Client: My target is a Mor transcription activator domain-containing protein from Oceanidesulfovibrio, possibly just one domain of it: MDAIQQEARHGAGLAPGGSEEMQEWSALDWDALPRGLREIKDLIGPGAALILAEEYGGGQLYVPCRIRESHPLVQLIGHEKVQRLSLAYGGDKLHVPKVDAIERQFRRRRILSLRQTGRSIASLAREFNLTCRRVRQICSA

The starting design is an 82-residue minibinder: MISEEEKKEILKKMRKTFKYIFKKLGISSDELAEYAEAVFRVRYGGPKENIEDLRFLYKIHKKYAKKSRLLRLFFENVLGIR

The predicted pose of the binder on its target:
Amino acid sequence: MDAIQQEARHGAGLAPGGSEEMQEWSALDWDALPRGLREIKDLIGPGAALILAEEYGGGQLYVPCRIRESHPLVQLIGHEKVQRLSLAYGGDKLHVPKVDAIERQFRRRRILSLRQTGRSIASLAREFNLTCRRVRQICSA
Amino acid sequence: MISEEEKKEILKKMRKTFKYIFKKLGISSDELAEYAEAVFRVRYGGPKENIEDLRFLYKIHKKYAKKSRLLRLFFENVLGIR
Repeated sequence: MDAIQQEARHGAGLAPGGSEEMQEWSALDWDALPRGLREIKDLIGPGAALILAEEYGGGQLYVPCRIRESHPLVQLIGHEKVQRLSLAYGGDKLHVPKVDAIERQFRRRRILSLRQTGRSIASLAREFNLTCRRVRQICSA
Repeated sequence: MISEEEKKEILKKMRKTFKYIFKKLGISSDELAEYAEAVFRVRYGGPKENIEDLRFLYKIHKKYAKKSRLLRLFFENVLGIR
């Protein structure tokens, strides 16, 4: 048993909402992400929501009423998914949440994994540029 | 121990989650499948037992890490590297 599997099987410090294996492979706990990002995911699926967040996060995205095949969104996520966005937001600007929330979720998982290897709270706080209080909060959740 | 059914479900979720990022980066279906199998073997079988898979994953990480913030962070989380 390698150290990675050993840590997962001990279970201490694991985040709520799933087994270590399922959580790592699913990539994201959508319930812990901003509502705007969840709403986009519910319309177009998690993969398309992620690429929108990567390309447009933190900004406003104009959603066309008429969908041309040359439109950048069609190139990015396909006509069908743009059509779903247009039905919900056509002719309007869609606020796309920043990827920072996703990055924070991945960072929390990394901190939890390292904590289970015996890293101190202070060491983790220095590495991730966080307060010790914040690291303790992450490790207690 | 992971069943073959659980393994298939895990791989399906990974493909669904990163589908469009892989498409943007030009990662082929074959390369994605190879990556996913290597991640599975390293994660559940251990890095010492799967050293060639680990080397392949570091190569992929090095190739793509600057092109996608989310994929970089995912690789670092799964592989335990910074």

Where does it sit?

Consultant: Across a largely helical surface. Binder helices 1 and 2 meet target Trp25, and helix 1 also reaches target Ile51 and Glu55. Binder helix 4 runs from target Leu50 and Glu54 to Phe106. Every structure and binding effect here is a computed prediction, not a measurement. Each candidate is compared with the reference, the best design up to that point.

Client: What happens with L73A and N77Y, both in helix 4?

Consultant: Computed binding goes up, and this becomes the reference. Binder Asn77 only grazes target Phe106 and Arg110, whereas tyrosine lies against both and reaches Arg107 and Phe128. Binder Ala73 keeps leucine's contacts with target Glu103 and Phe106. The ring's broad surface probably suits these aromatic and long side chains, though neither change is tested alone.

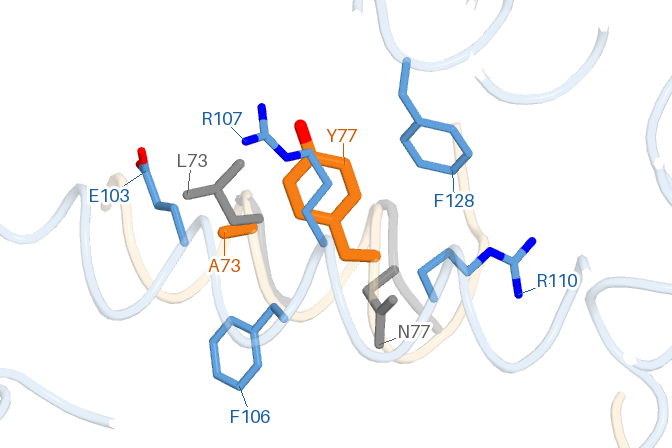
L73A and N77Y near target Glu103, Phe106, Arg107, Arg110 and Phe128, with old side chains gray, new ones orange and target residues blue. Throughout, dashed lines are the polar contacts of just the one model drawn; the description keeps to bonds found in a majority of the models.

Client: And F74L, in the same helix?

Consultant: Predicted affinity decreases sharply. In the reference, binder Phe74 touches both Trp25 and Phe106 of the target; with leucine, no reliable bound arrangement emerges. Leucine is also hydrophobic, so the ring's size and flat shape seem to matter.

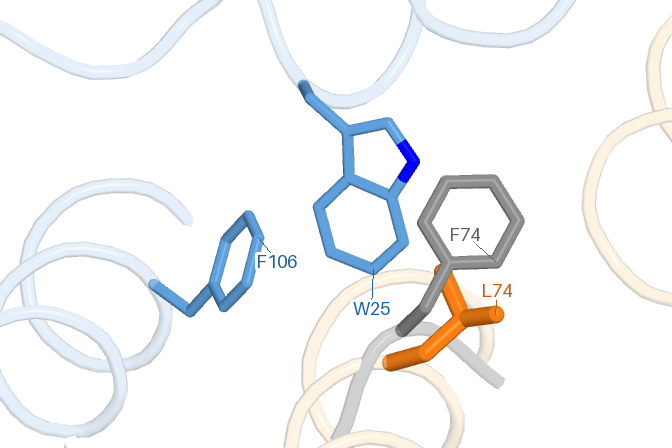
F74L beside target Trp25 and Phe106.

Client: What about Y20K, V42D and F74L together?

Consultant: That is a much poorer predicted binder, again with no trustworthy placement. Binder Tyr20, in helix 1, normally covers target Gly47, Ala48, Ile51, Ile77 and Lys81, while Val42 in helix 2 brushes target Leu14. Charges may suit these mostly nonpolar spots badly, but F74L alone could explain the result.

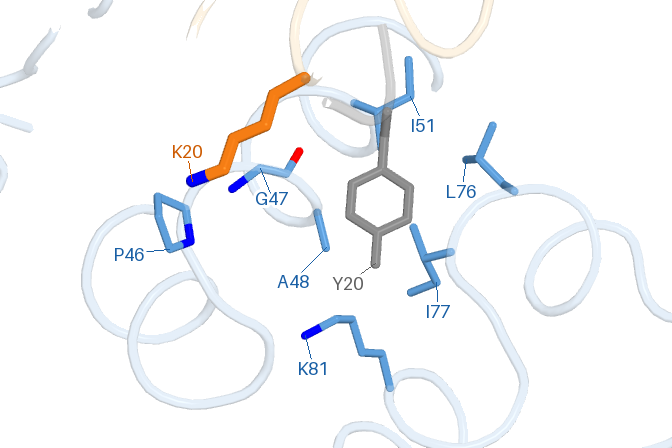
Y20K, overlaid on the earlier pose, near target Gly47, Ala48, Ile51, Ile77 and Lys81.

Client: How does Y20P fare with R43K and Y44F?

Consultant: The set is expected to hurt badly, and the complex cannot be modelled confidently. In helix 2 of the reference, Arg43 touches target Leu14 and Trp25 and pairs with Glu21, while Tyr44 skims target Pro16. Proline removes the binder's Tyr20 ring and may disrupt helix 1, making it a plausible but unproven cause.

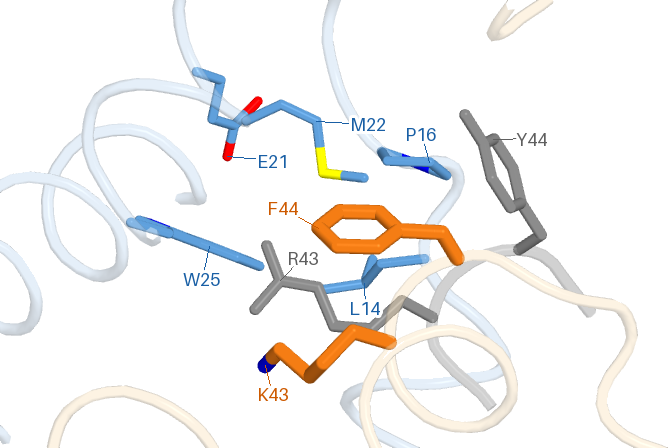
R43K and Y44F near target Leu14, Pro16, Glu21, Met22 and Trp25.

Client: What does R82Y do at the binder's tail?

Consultant: Computed binding goes down. Arginine forms a salt bridge with target Glu127, which tyrosine hardly touches, and binder Arg43 also loses target Trp25. The charge pair seems worth more than relief from the like charge of nearby target Arg110.

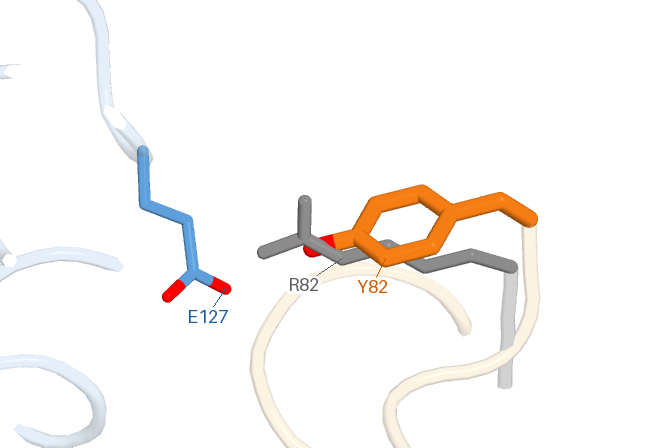
R82Y by target Glu127, with the old binder overlaid on the new pose.

Client: Take R43L with I51M.

Consultant: Predicted affinity is about the same, so the reference stays. Binder Leu43 keeps target Trp25 but gives up Leu14 and the Glu21 salt bridge. In helix 3, Met51 trades target Ile4 for Gln5. Binder Tyr44 gains a hydrogen bond to the backbone of target Met22, so gains may offset losses.

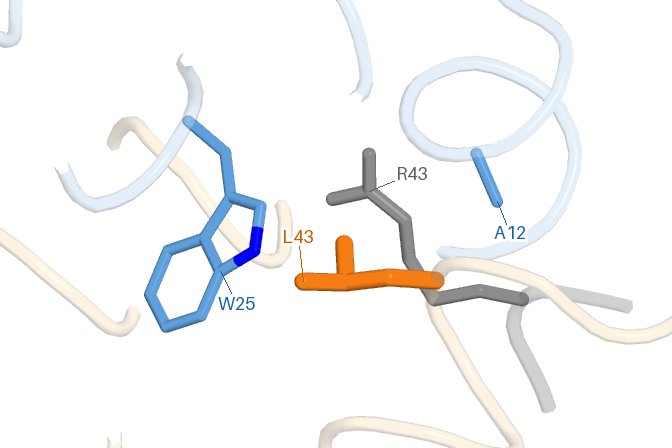
R43L near target Ala12 and Trp25, with the old binder overlaid on the new pose.

Client: And R43K alone?

Consultant: It is expected to make little difference and is not kept. Lysine still rests on target Trp25 and pairs with Glu24 in place of Glu21. The position appears tolerant, which points to Y20P or Y44F in the earlier triple change.

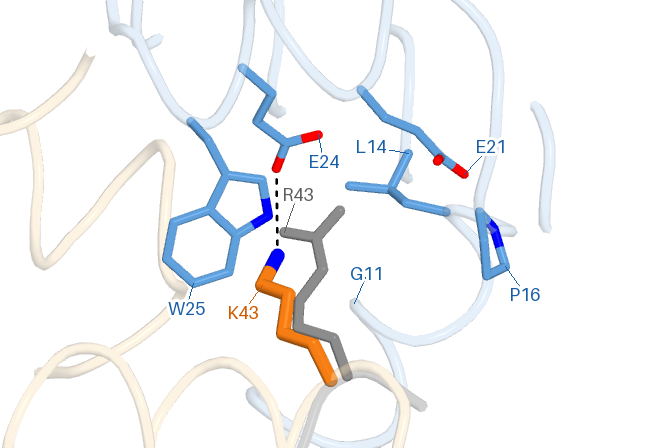
R43K near target Leu14, Glu21, Glu24 and Trp25.

Client: What about Y20I?

Consultant: Computed binding goes down steeply. Isoleucine retains target Gly47, Ala48 and Ile51 but misses Ile77 and Lys81. The binder shifts, and despite new contacts along helix 1, its Phe74 leaves target Phe106. Tyrosine's reach probably helps hold the whole arrangement.

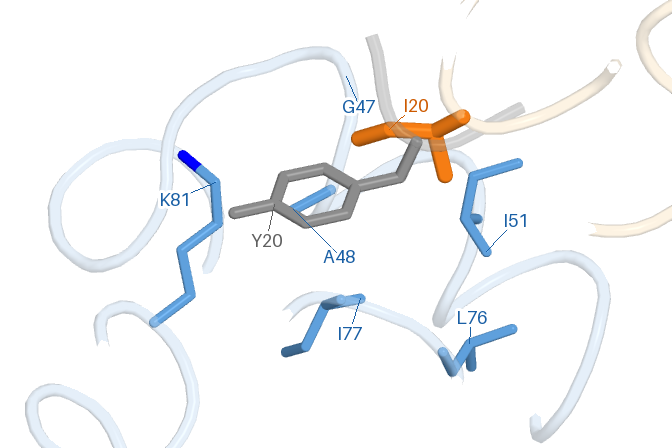
Y20I among target Gly47, Ala48, Ile51, Ile77 and Lys81.

Client: How about P47I, in the loop after helix 2?

Consultant: It is an equally good predicted binder, near enough, and the reference stands. Both side chains touch target Ala8 and Leu14, suggesting that either nonpolar shape will do.

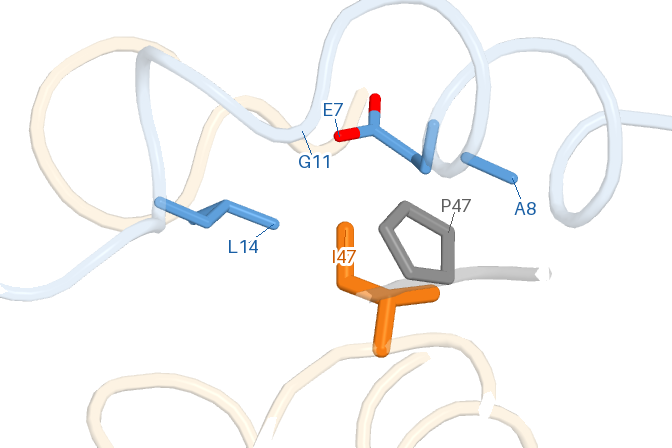
P47I near target Glu7, Ala8, Gly11 and Leu14.

Client: And L70I, in helix 4?

Consultant: Predicted affinity increases, giving a new reference. Both residues nestle among target Leu50, Glu54, Val99 and Ile102, with a backbone hydrogen bond to Glu54. Elsewhere, binder Lys16 gains target Pro46, while binder Arg43 and Pro47 each lose a contact. Isoleucine's branching may fit better, but the contacts don't explain the gain.

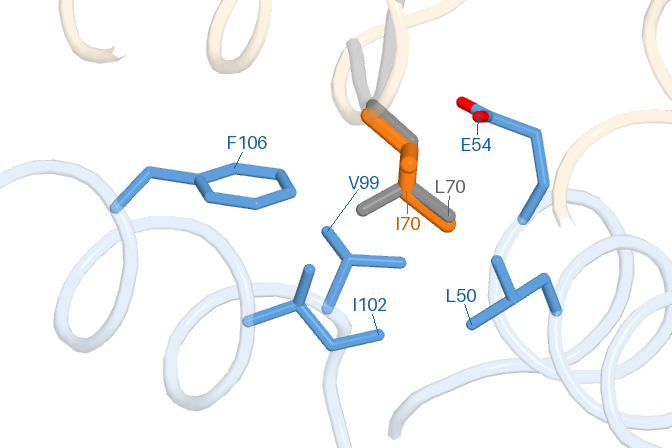
L70I among target Leu50, Glu54, Val99, Ile102 and Phe106.

Client: What comes of E49Y with I51N?

Consultant: Computed binding holds about level, and neither is kept. Binder Glu49, in a loop, has no lasting partner; tyrosine lies against target Gln5 and Arg9 and hydrogen-bonds to Gln5. Binder position 51 only brushes Gln5 either way. Extra contact here apparently need not pay off.

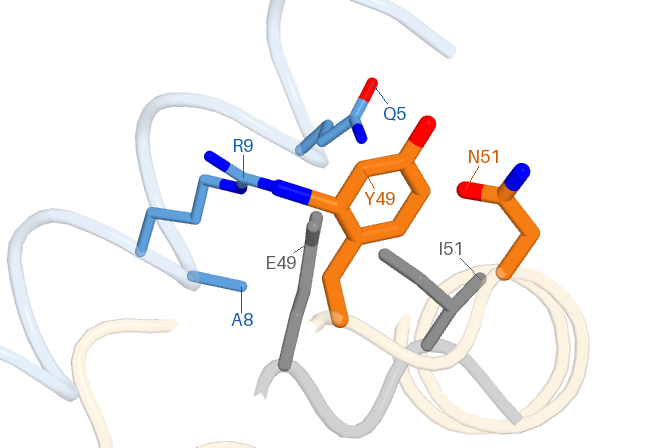
E49Y and I51N near target Gln5, Ala8 and Arg9.

Client: Suppose K13M, E49F and R69L come together.

Consultant: They are expected to hurt greatly, leaving no dependable bound model. In the reference, Lys13 in helix 1 touches target Ser26, Glu49 has no stable contact, and Arg69 in helix 4 forms salt bridges with target Asp100 and Glu103. Leucine cannot pair with those acids, a likely cause that this combination doesn't isolate.

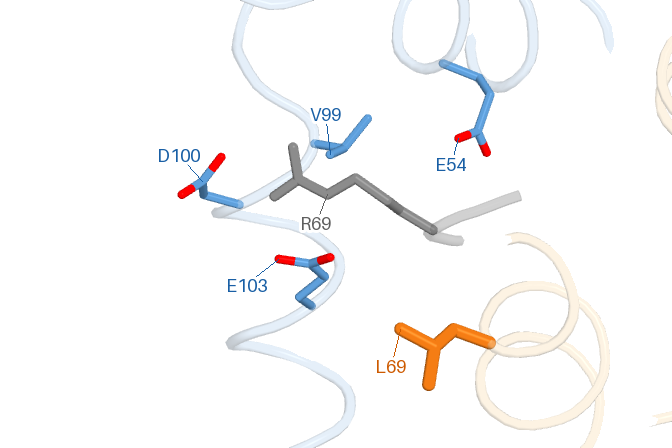
R69L, overlaid on the earlier pose, near target Glu54, Val99, Asp100 and Glu103.

Client: What of S68N, I70L and Y77N?

Consultant: Predicted affinity decreases drastically, and the binder's placement is uncertain. Two changes reverse earlier ones, removing Ile70 and the Tyr77 ring that lies on target Phe106. The third replaces Ser68, a loop residue that hydrogen-bonds to target Glu54. Any of them could contribute.

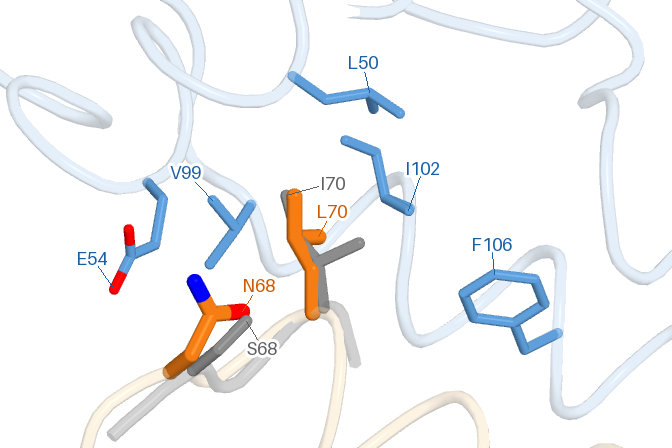
S68N and I70L near target Leu50, Glu54, Val99 and Ile102.

Client: And R43Q with I70L?

Consultant: This is a poorer predicted binder. Gln43, like arginine in the current reference, only skims target Trp25, and Leu70 keeps isoleucine's partners. Other binder contacts vanish, including Lys16 with target Pro46. That fits the earlier preference for Ile70, though glutamine may share the blame.

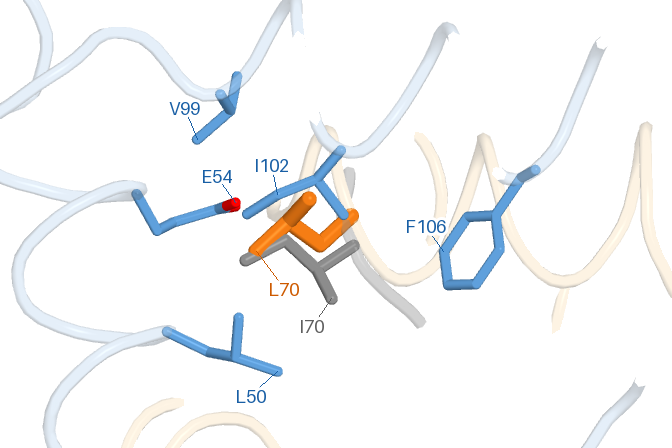
I70L among target Leu50, Glu54, Val99, Ile102 and Phe106.

Client: How do I2V, R69I and V78L turn out?

Consultant: Computed binding goes down a long way, and the binder sits differently. Near its N-terminus, Val2 loses isoleucine's contact with target Met22. In helix 4, Ile69 keeps target Glu54 and Val99 but lacks both salt bridges, and Leu78 loses valine's hold on target Trp25 and Phe106. Suspicion again falls on the missing arginine, without proof.

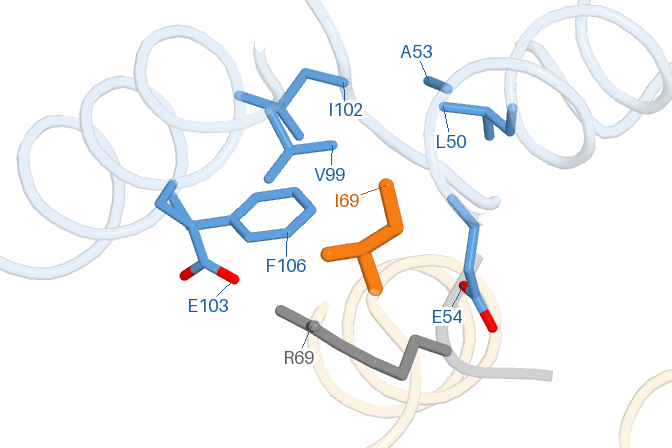
R69I near target Glu54, Val99, Ile102 and Glu103.

Client: What about I2P, E6Q and T17L?

Consultant: Together they are expected to help, and this becomes the reference. Binder Pro2 keeps target Met22, while Gln6 touches it less than glutamate does. In helix 1, Thr17 makes only glancing contacts, but leucine settles against target Leu28 and Leu50, and binder Ile21 also gains Leu50. Better hydrophobic packing is a plausible reason, though no change is isolated.

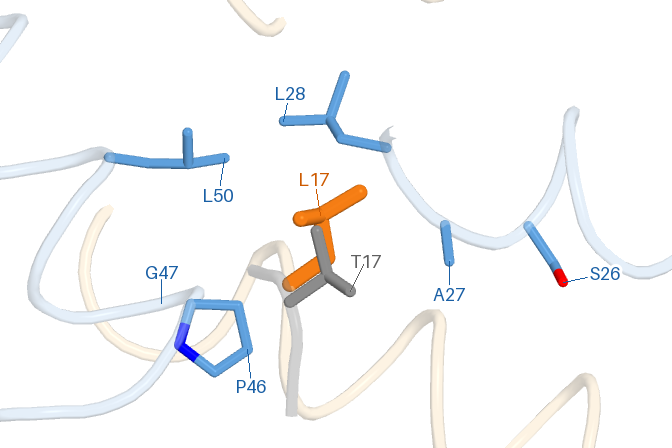
T17L near target Ser26, Leu28, Pro46 and Leu50.

Client: And P47N with I70R?

Consultant: Predicted affinity decreases severely, with no credible docked structure. Binder Pro47 normally touches target Ala8, Gly11 and Ala12, and asparagine is more polar. Arg70 would push a long, charged side chain among target Leu50, Val99 and Ile102, which is probably costly despite nearby Glu54.

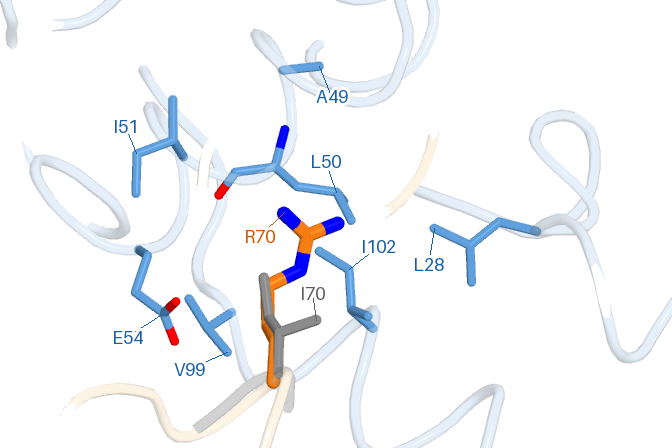
I70R, overlaid on the earlier pose, among target Leu50, Glu54, Val99 and Ile102.

Client: Which design is best overall?

Consultant: The one carrying I2P, E6Q, T17L, L70I, L73A and N77Y. It is a far better predicted binder than the start, with a confidently modelled interface: MPSEEQKKEILKKMRKLFKYIFKKLGISSDELAEYAEAVFRVRYGGPKENIEDLRFLYKIHKKYAKKSRILRAFFEYVLGIR

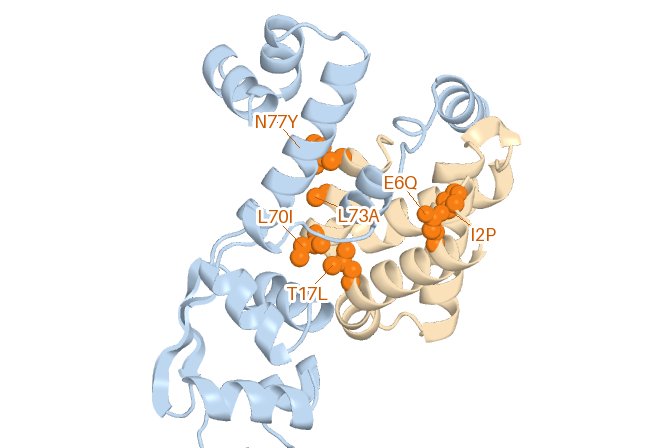
The final complex, with the target pale blue, the binder pale orange and side chains that differ from the start as orange spheres.

Client: So what does this target want from a binder?

Consultant: The predictions favor two aromatic anchors: binder Tyr20, reaching target Ile77 and Lys81, and Phe74, spanning target Trp25 and Phe106. They prefer isoleucine to leucine at binder position 70, among target Leu50, Val99 and Ile102. Evidence from combined changes supports binder Tyr77 with Ala73 over target Phe106, Leu17 against target Leu28 and Leu50, and Arg69 facing target Asp100 and Glu103. Binder Arg82 is also preferred to tyrosine, although its salt bridge is not among the final contacts. Positions 43, 47, 49 and 51 of the binder accept some substitutions without predicted gain. The models argue against smaller aliphatic residues at 20 or 74 and, more tentatively, against a charge at 70 or the loss of one at 69.